The starting design is a 94-residue minibinder that lays its helices and C-terminal tail against a stress-response A/B barrel domain-containing protein from Agaricomycetes.

Target: MGIYHIVLIKFTAGTADEEIERWKEAALGLQEKIPVIKKVEVGKKIPHPFDQGWDNAVIFHFGGVDEMQSYFPHHEHIAYQKAFSSIIQDRLCFDFDVE

Starting design: MTEKEKKIEYYKKYGAAALLSAIGNNSKAITEEQKEEADEYLEENGFEDLYEYIKDIDPEEFSESEEGKELKEVLENFLKKKGIDIYDVIFDNW

Here is the predicted structure of the unmutated complex.
Amino acid sequence: MGIYHIVLIKFTAGTADEEIERWKEAALGLQEKIPVIKKVEVGKKIPHPFDQGWDNAVIFHFGGVDEMQSYFPHHEHIAYQKAFSSIIQDRLCFDFDVE
Amino acid sequence: MTEKEKKIEYYKKYGAAALLSAIGNNSKAITEEQKEEADEYLEENGFEDLYEYIKDIDPEEFSESEEGKELKEVLENFLKKKGIDIYDVIFDNW
Repeated sequence: MGIYHIVLIKFTAGTADEEIERWKEAALGLQEKIPVIKKVEVGKKIPHPFDQGWDNAVIFHFGGVDEMQSYFPHHEHIAYQKAFSSIIQDRLCFDFDVE
Repeated sequence: MTEKEKKIEYYKKYGAAALLSAIGNNSKAITEEQKEEADEYLEENGFEDLYEYIKDIDPEEFSESEEGKELKEVLENFLKKKGIDIYDVIFDNW
């Protein structure tokens, strides 16, 4: 039960695999740095004709909307975004409440 | 509750922390040049390192502090000077 904050990502062209792996590790690490995050999941894209070129996804699970909203201005979230903003060409954020 | 109403409630609760997040990380509404300009504007107004102001305090608690209230006004003035509507940039997070 709760909120899923789903982020689809297009990486900047030419981004090295090593930097993508560092991004995955950092995203997963937010789970331990930001108590309101119940779980972070990041994986490997399975290509699909309708994926519209999105390269990967990360999913954050929160207990509720208030918890998700407290994540956005959290200093560890801001630091994470600043560290990887150069490799994020585009993203699509989709928030989903499972009751 | 409408999306606009959600943004208003969020901004009311988090103030300066919401603006710091939006300005620093909103790649669709704020250009890299504008992010650099925001950093310069903050420095000129006594806020040289944004991370130092938020790293050890809960964002809601910061928004209610005197420094958080001052920073909120500084960031609001910056956005007004650039013609950027606050509610167009809040919640564009990843």

All structures and binding outcomes here are computed, not measured in a lab. The binder's Tyr10 and Tyr14 cover the target's surface from Gln69 to Pro73, its Lys28 pairs with target Asp90, and its Trp94 nestles among target residues including Tyr80, Phe84 and Ile88. Each mutant is compared with the working design, the best so far.

## Mutant 1

Q: What is the predicted net effect of Y14D+K28E on binding?

A: A net loss. Binder Tyr14, in helix 1, rests against target Gln69, Ser70 and Pro73, while the binder's loop residue Lys28 forms a salt bridge with target Asp90. Glutamate may repel that aspartate, but the mutant has no reliable pose, and either change could be responsible.

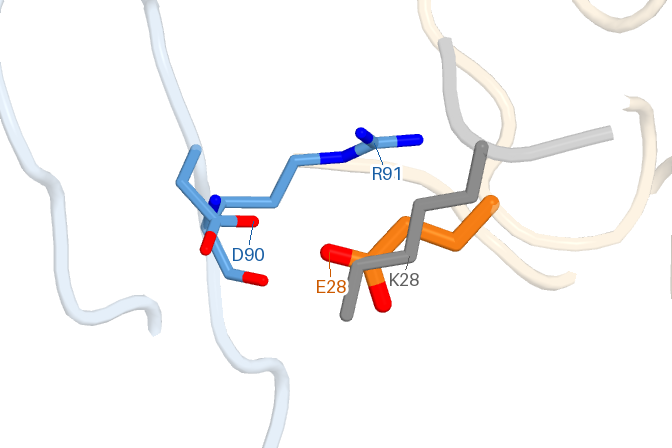
K28E beside target Asp90 and Arg91, with the old side chain gray, the new one orange and target residues blue. These views use one predicted model apiece and draw its polar contacts as dashes; the discussion ignores those that don't recur across predictions.

## Mutant 2

Q: Does K13A+K28Y leave binding intact?

A: No, it is predicted to impair binding. Binder Lys13, in helix 1, has no lasting target contact, while tyrosine at 28 cannot keep the salt bridge. That loss is a plausible cause, though the mutant's placement is uncertain.

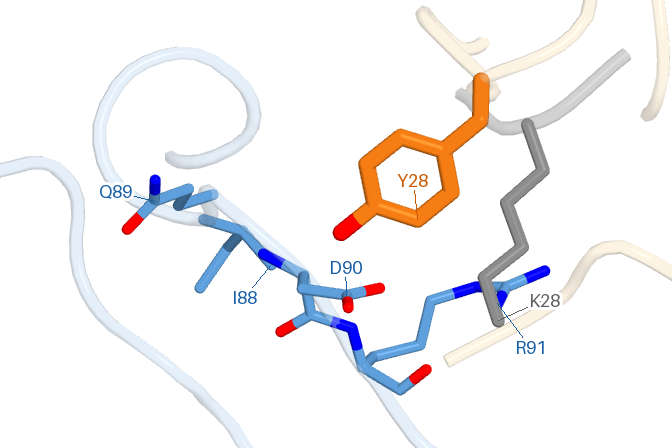
K28Y near target Ile88, Asp90 and Arg91.

## Mutant 3

Q: In which direction does K55L shift affinity?

A: Neither; predicted affinity is about the same, and the change is not kept. Binder Lys55, in helix 4, only grazes target His75, so it probably contributes little. The leucine cannot be placed reliably.

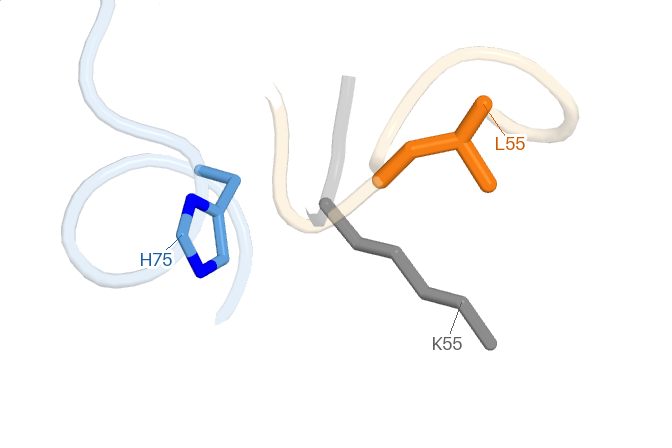
K55L beside target His75.

## Mutant 4

Q: Up, down or flat: how does N25Y+K28E affect binding?

A: Down, in the prediction. The binder's loop residue Asn25 hydrogen-bonds to target Gln81. Tyrosine may crowd that spot while Glu28 gives up the salt bridge, but no dependable pose confirms either idea.

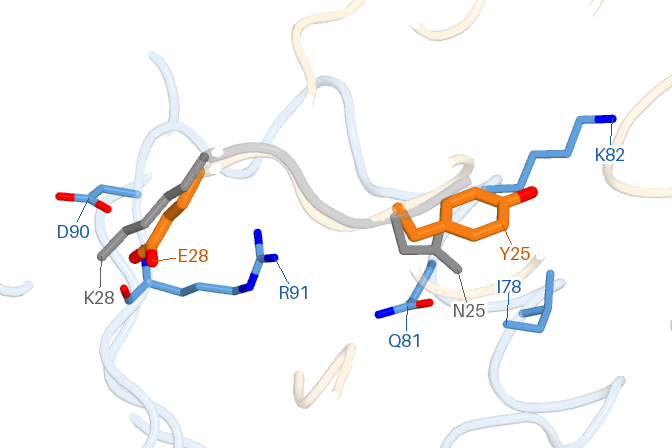
N25Y+K28E with target Gln81, Asp90 and Arg91.

## Mutant 5

Q: What is the expected consequence of Y10I for binding?

A: Decline. Binder Tyr10, in helix 1, lies against target Gln69, Phe72 and Pro73. The new pose is uncertain, but a shorter, branched side chain probably cannot cover this patch as a flat ring does. The starting design remains the working design.

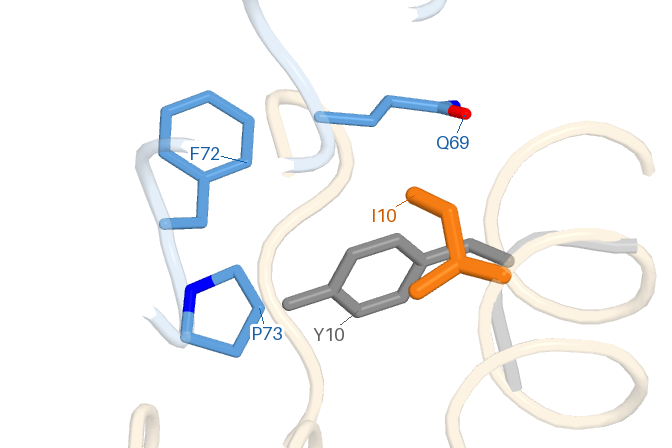
Y10I laid onto the earlier design's pose, with target Gln69, Phe72 and Pro73.

## Mutant 6

Q: Does F91Y+N93E compromise binding?

A: No, it greatly strengthens predicted binding, and both changes are kept. In the binder's tail, Tyr91 retains phenylalanine's packing against target Gln69 and Phe72 and, now bearing a hydroxyl, hydrogen-bonds to Gln69. Binder Glu93 stays against target Phe72 and His77, adding a hydrogen bond to Gln81 and a backbone one to His5. These bonds may secure the tail, though neither change can be credited alone.

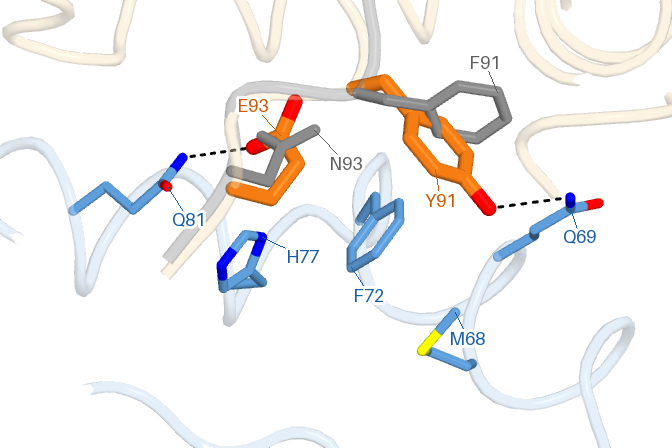
F91Y+N93E with target Gln69, Phe72, His77 and Gln81.

## Mutant 7

Q: What is the net effect of D92K+W94F?

A: A large loss in predicted binding. Binder Asp92 pairs with target Arg91, whereas the positive lysine finds no steady partner. Phenylalanine leaves the tryptophan's pocket for target Gln69 and Phe72, and the binder shifts, suggesting that the tail has lost its anchor.

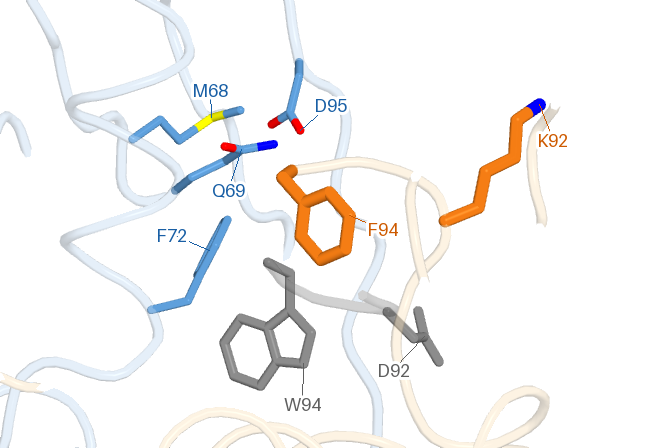
D92K+W94F, with the old binder laid onto the new pose, near target Gln69, Phe72 and Asp95.

## Mutant 8

Q: Does binding survive K13M+E32D intact?

A: No, modelled binding is severely impaired. Neither binder position, in helices 1 and 3, steadily touches the target before or after. The tail loses backbone hydrogen bonds to target His5 and Gln81, but local contacts do not explain why.

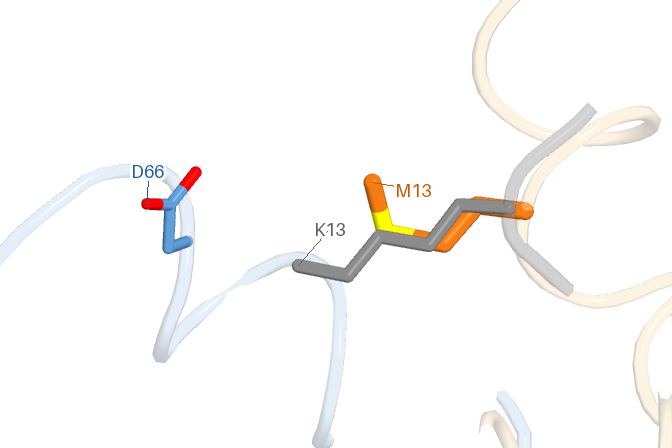
K13M near target Asp66.

## Mutant 9

Q: Which way does K6L+K28R move affinity?

A: Upward, as predicted affinity rises, and both changes carry forward. Binder position 6, in helix 1, only brushes the target either way. Binder Arg28 keeps the salt bridge to target Asp90 and regains packing and a hydrogen bond to the backbone of target Arg91, contacts lysine made in the starting design. Arginine's broad hydrogen-bonding group may offset the nearby like charge, though its effect is not isolated.

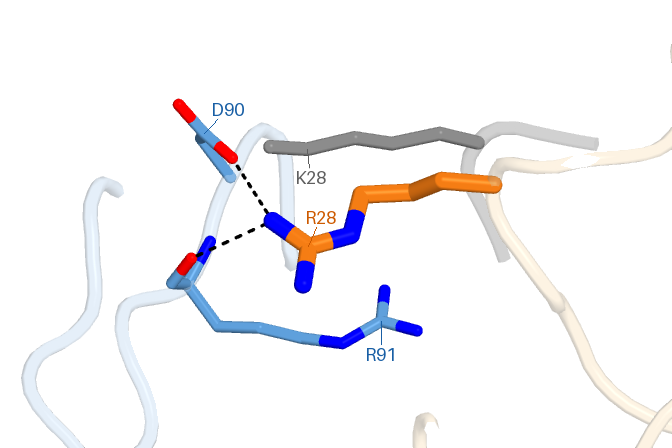
K28R with target Asp90 and Arg91.

## Mutant 10

Q: Is binding up, down or flat with Y14L?

A: Sharply down, by computation. Binder Tyr14 spans target Gln69, Ser70 and Pro73, but leucine reaches only Pro73, and contacts elsewhere rearrange. Hydrophobicity alone seems a poor substitute for the ring's reach.

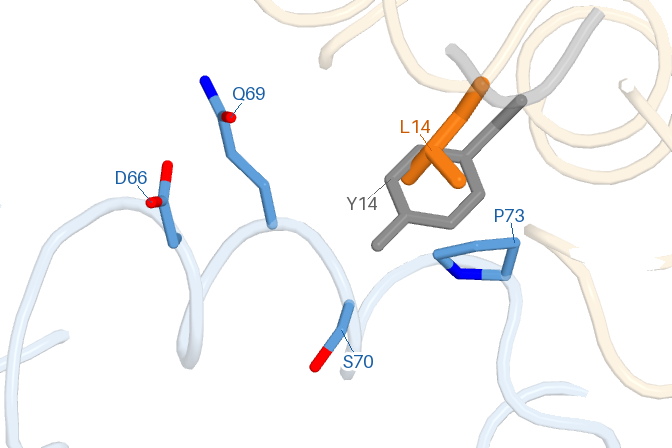
Y14L with target Gln69, Ser70 and Pro73.

## Mutant 11

Q: What word describes the predicted effect of Y10A+N25D on binding?

A: Decline, and a steep one. Alanine removes the binder ring covering target Phe72 and its neighbours, while aspartate puts a charge where binder Asn25 meets target Gln81. No trustworthy pose emerges, but the result fits the earlier loss with Y10I.

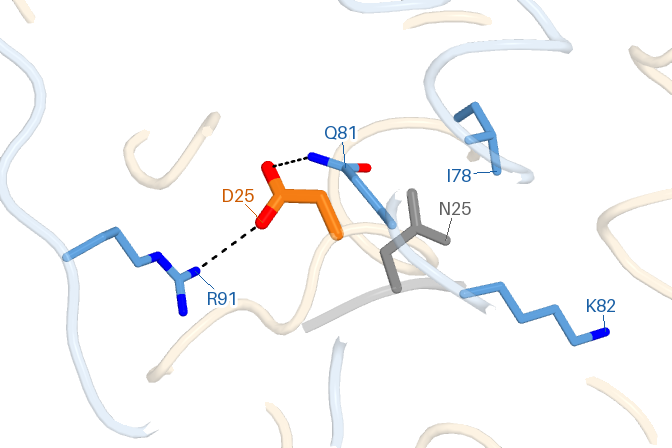
N25D near target Ile78, Gln81 and Lys82.

## Mutant 12

Q: Is binding compromised by N26A?

A: No, predicted binding strengthens, and the change joins the working design. This binder loop position gives up contact with target Ser85 but keeps its backbone hydrogen bond to target Arg91. The smaller side chain may let the binder settle, since its Ser21, Asn25 and Ile54 gain contacts with target Pro73, Lys82 and Ile78, respectively.

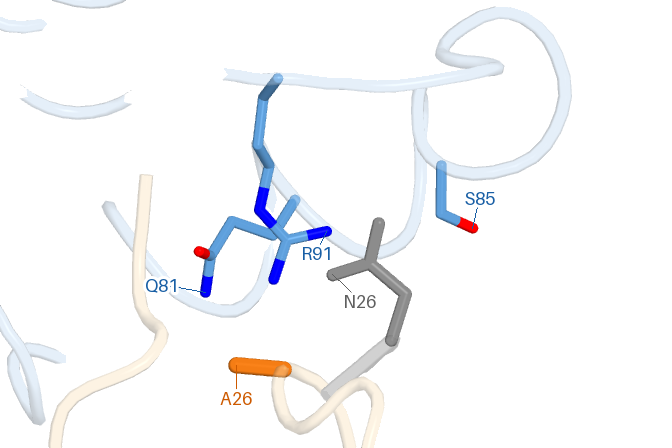
N26A with target Gln81, Ser85 and Arg91.

## Mutant 13

Q: What net effect does N25T+W94L have?

A: A net loss in computed binding. Binder Thr25 trades a hydrogen bond to the backbone of target Ile78 for one to Gln81. Binder Leu94 keeps its backbone hydrogen bonds but no longer reaches target Tyr80 and Phe84, so an underfilled aromatic pocket may contribute.

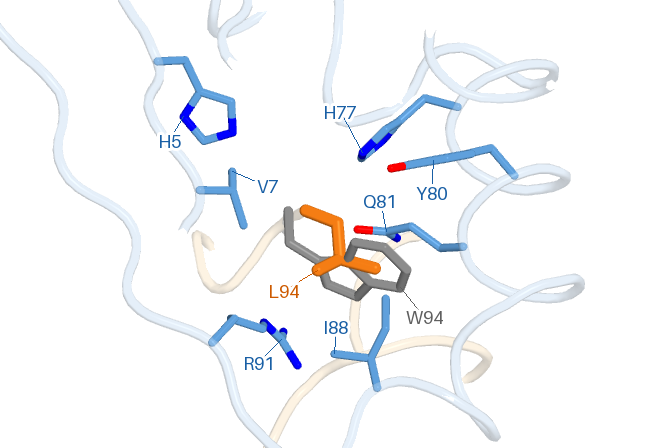
W94L among target Tyr80, Gln81, Ile88 and Arg91.

## Mutant 14

Q: Does Y14E+E93N leave binding intact?

A: No, predicted binding is far weaker, with no reliable pose. Glutamate replaces the binder ring that covers target Gln69, Ser70 and Pro73. Binder position 93, against target Phe72, His77 and Gln81, reverts to asparagine. Given Y14L, losing the ring could be enough.

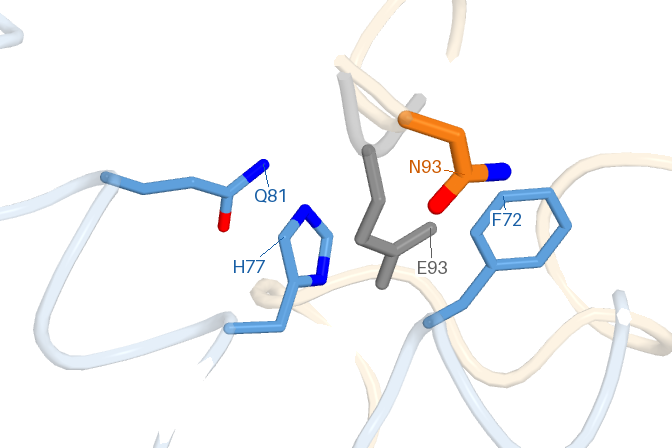
E93N with target Phe72, His77 and Gln81.

## Mutant 15

Q: In which direction does Y10I+D92Y shift affinity?

A: Downward; expected affinity drops steeply. Y10I is unfavorable alone in the starting design, and tyrosine at binder position 92 cannot form aspartate's salt bridge with target Arg91. Both may matter, but the pose is unresolved.

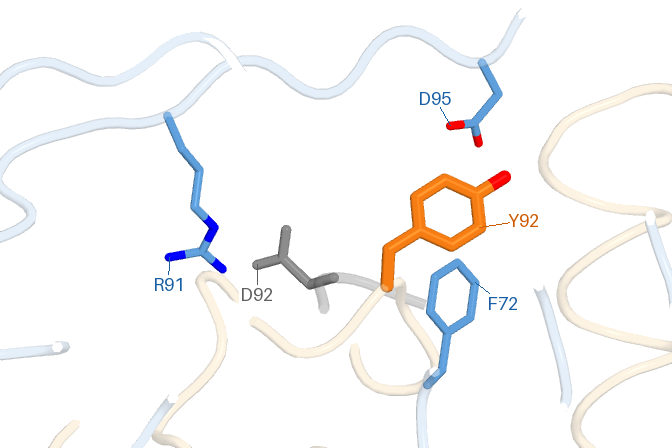
D92Y laid onto the earlier design's pose, with target Phe72, Arg91 and Asp95.

## Mutant 16

Q: Up, down or flat: where does Y14K+E93R take binding?

A: Far down, in the prediction. A flexible lysine replaces the binder's Tyr14 ring, and arginine brings extra length and the opposite charge to the tail position beside target Phe72 and His77. Either could disturb packing, though the mutant cannot be placed with confidence.

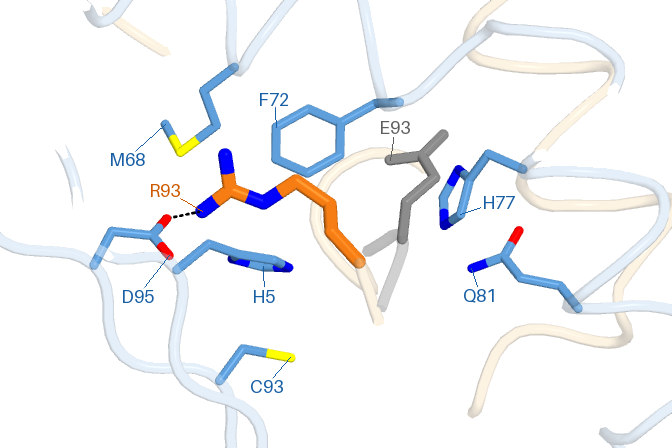
E93R near target His5, Phe72, His77 and Gln81.

## What the target wants

The best design overall carries K6L+N26A+K28R+F91Y+N93E. It is predicted to bind far better than the start, with a confidently modelled interface.

Final design: MTEKELKIEYYKKYGAAALLSAIGNASRAITEEQKEEADEYLEENGFEDLYEYIKDIDPEEFSESEEGKELKEVLENFLKKKGIDIYDVIYDEW

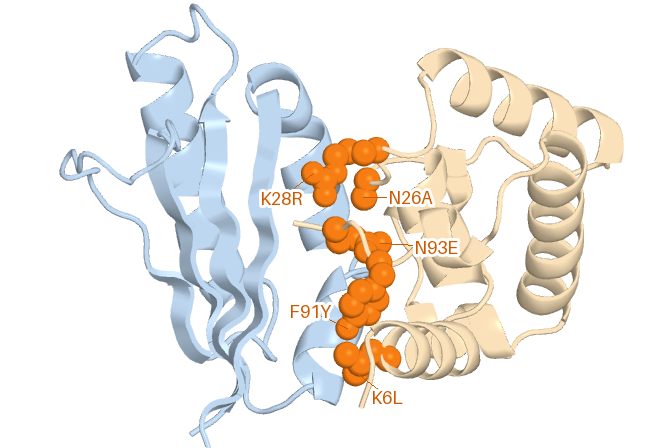
The final complex, with the target pale blue, the binder pale orange and side chains that differ from the start as orange spheres.

The predictions favor broad aromatic side chains on the binder: tyrosines at 10, 14 and 91 over the target's Gln69 to Pro73 patch, and tryptophan at 94 against target Tyr80, Phe84 and Ile88. The evidence is clearest at 10 and 14, where single aliphatic replacements weaken predicted binding.

Around these rings, they favor binder Arg28 facing target Asp90, binder Asp92 facing target Arg91, and binder Glu93 beside target His77 and Gln81, although those preferences come from paired changes. A small alanine at binder position 26 helps on its own.

They disfavor shrinking the rings or removing the charges that form the two salt bridges. Even binder positions without steady target contacts deserve caution, as the large predicted loss with K13M+E32D shows.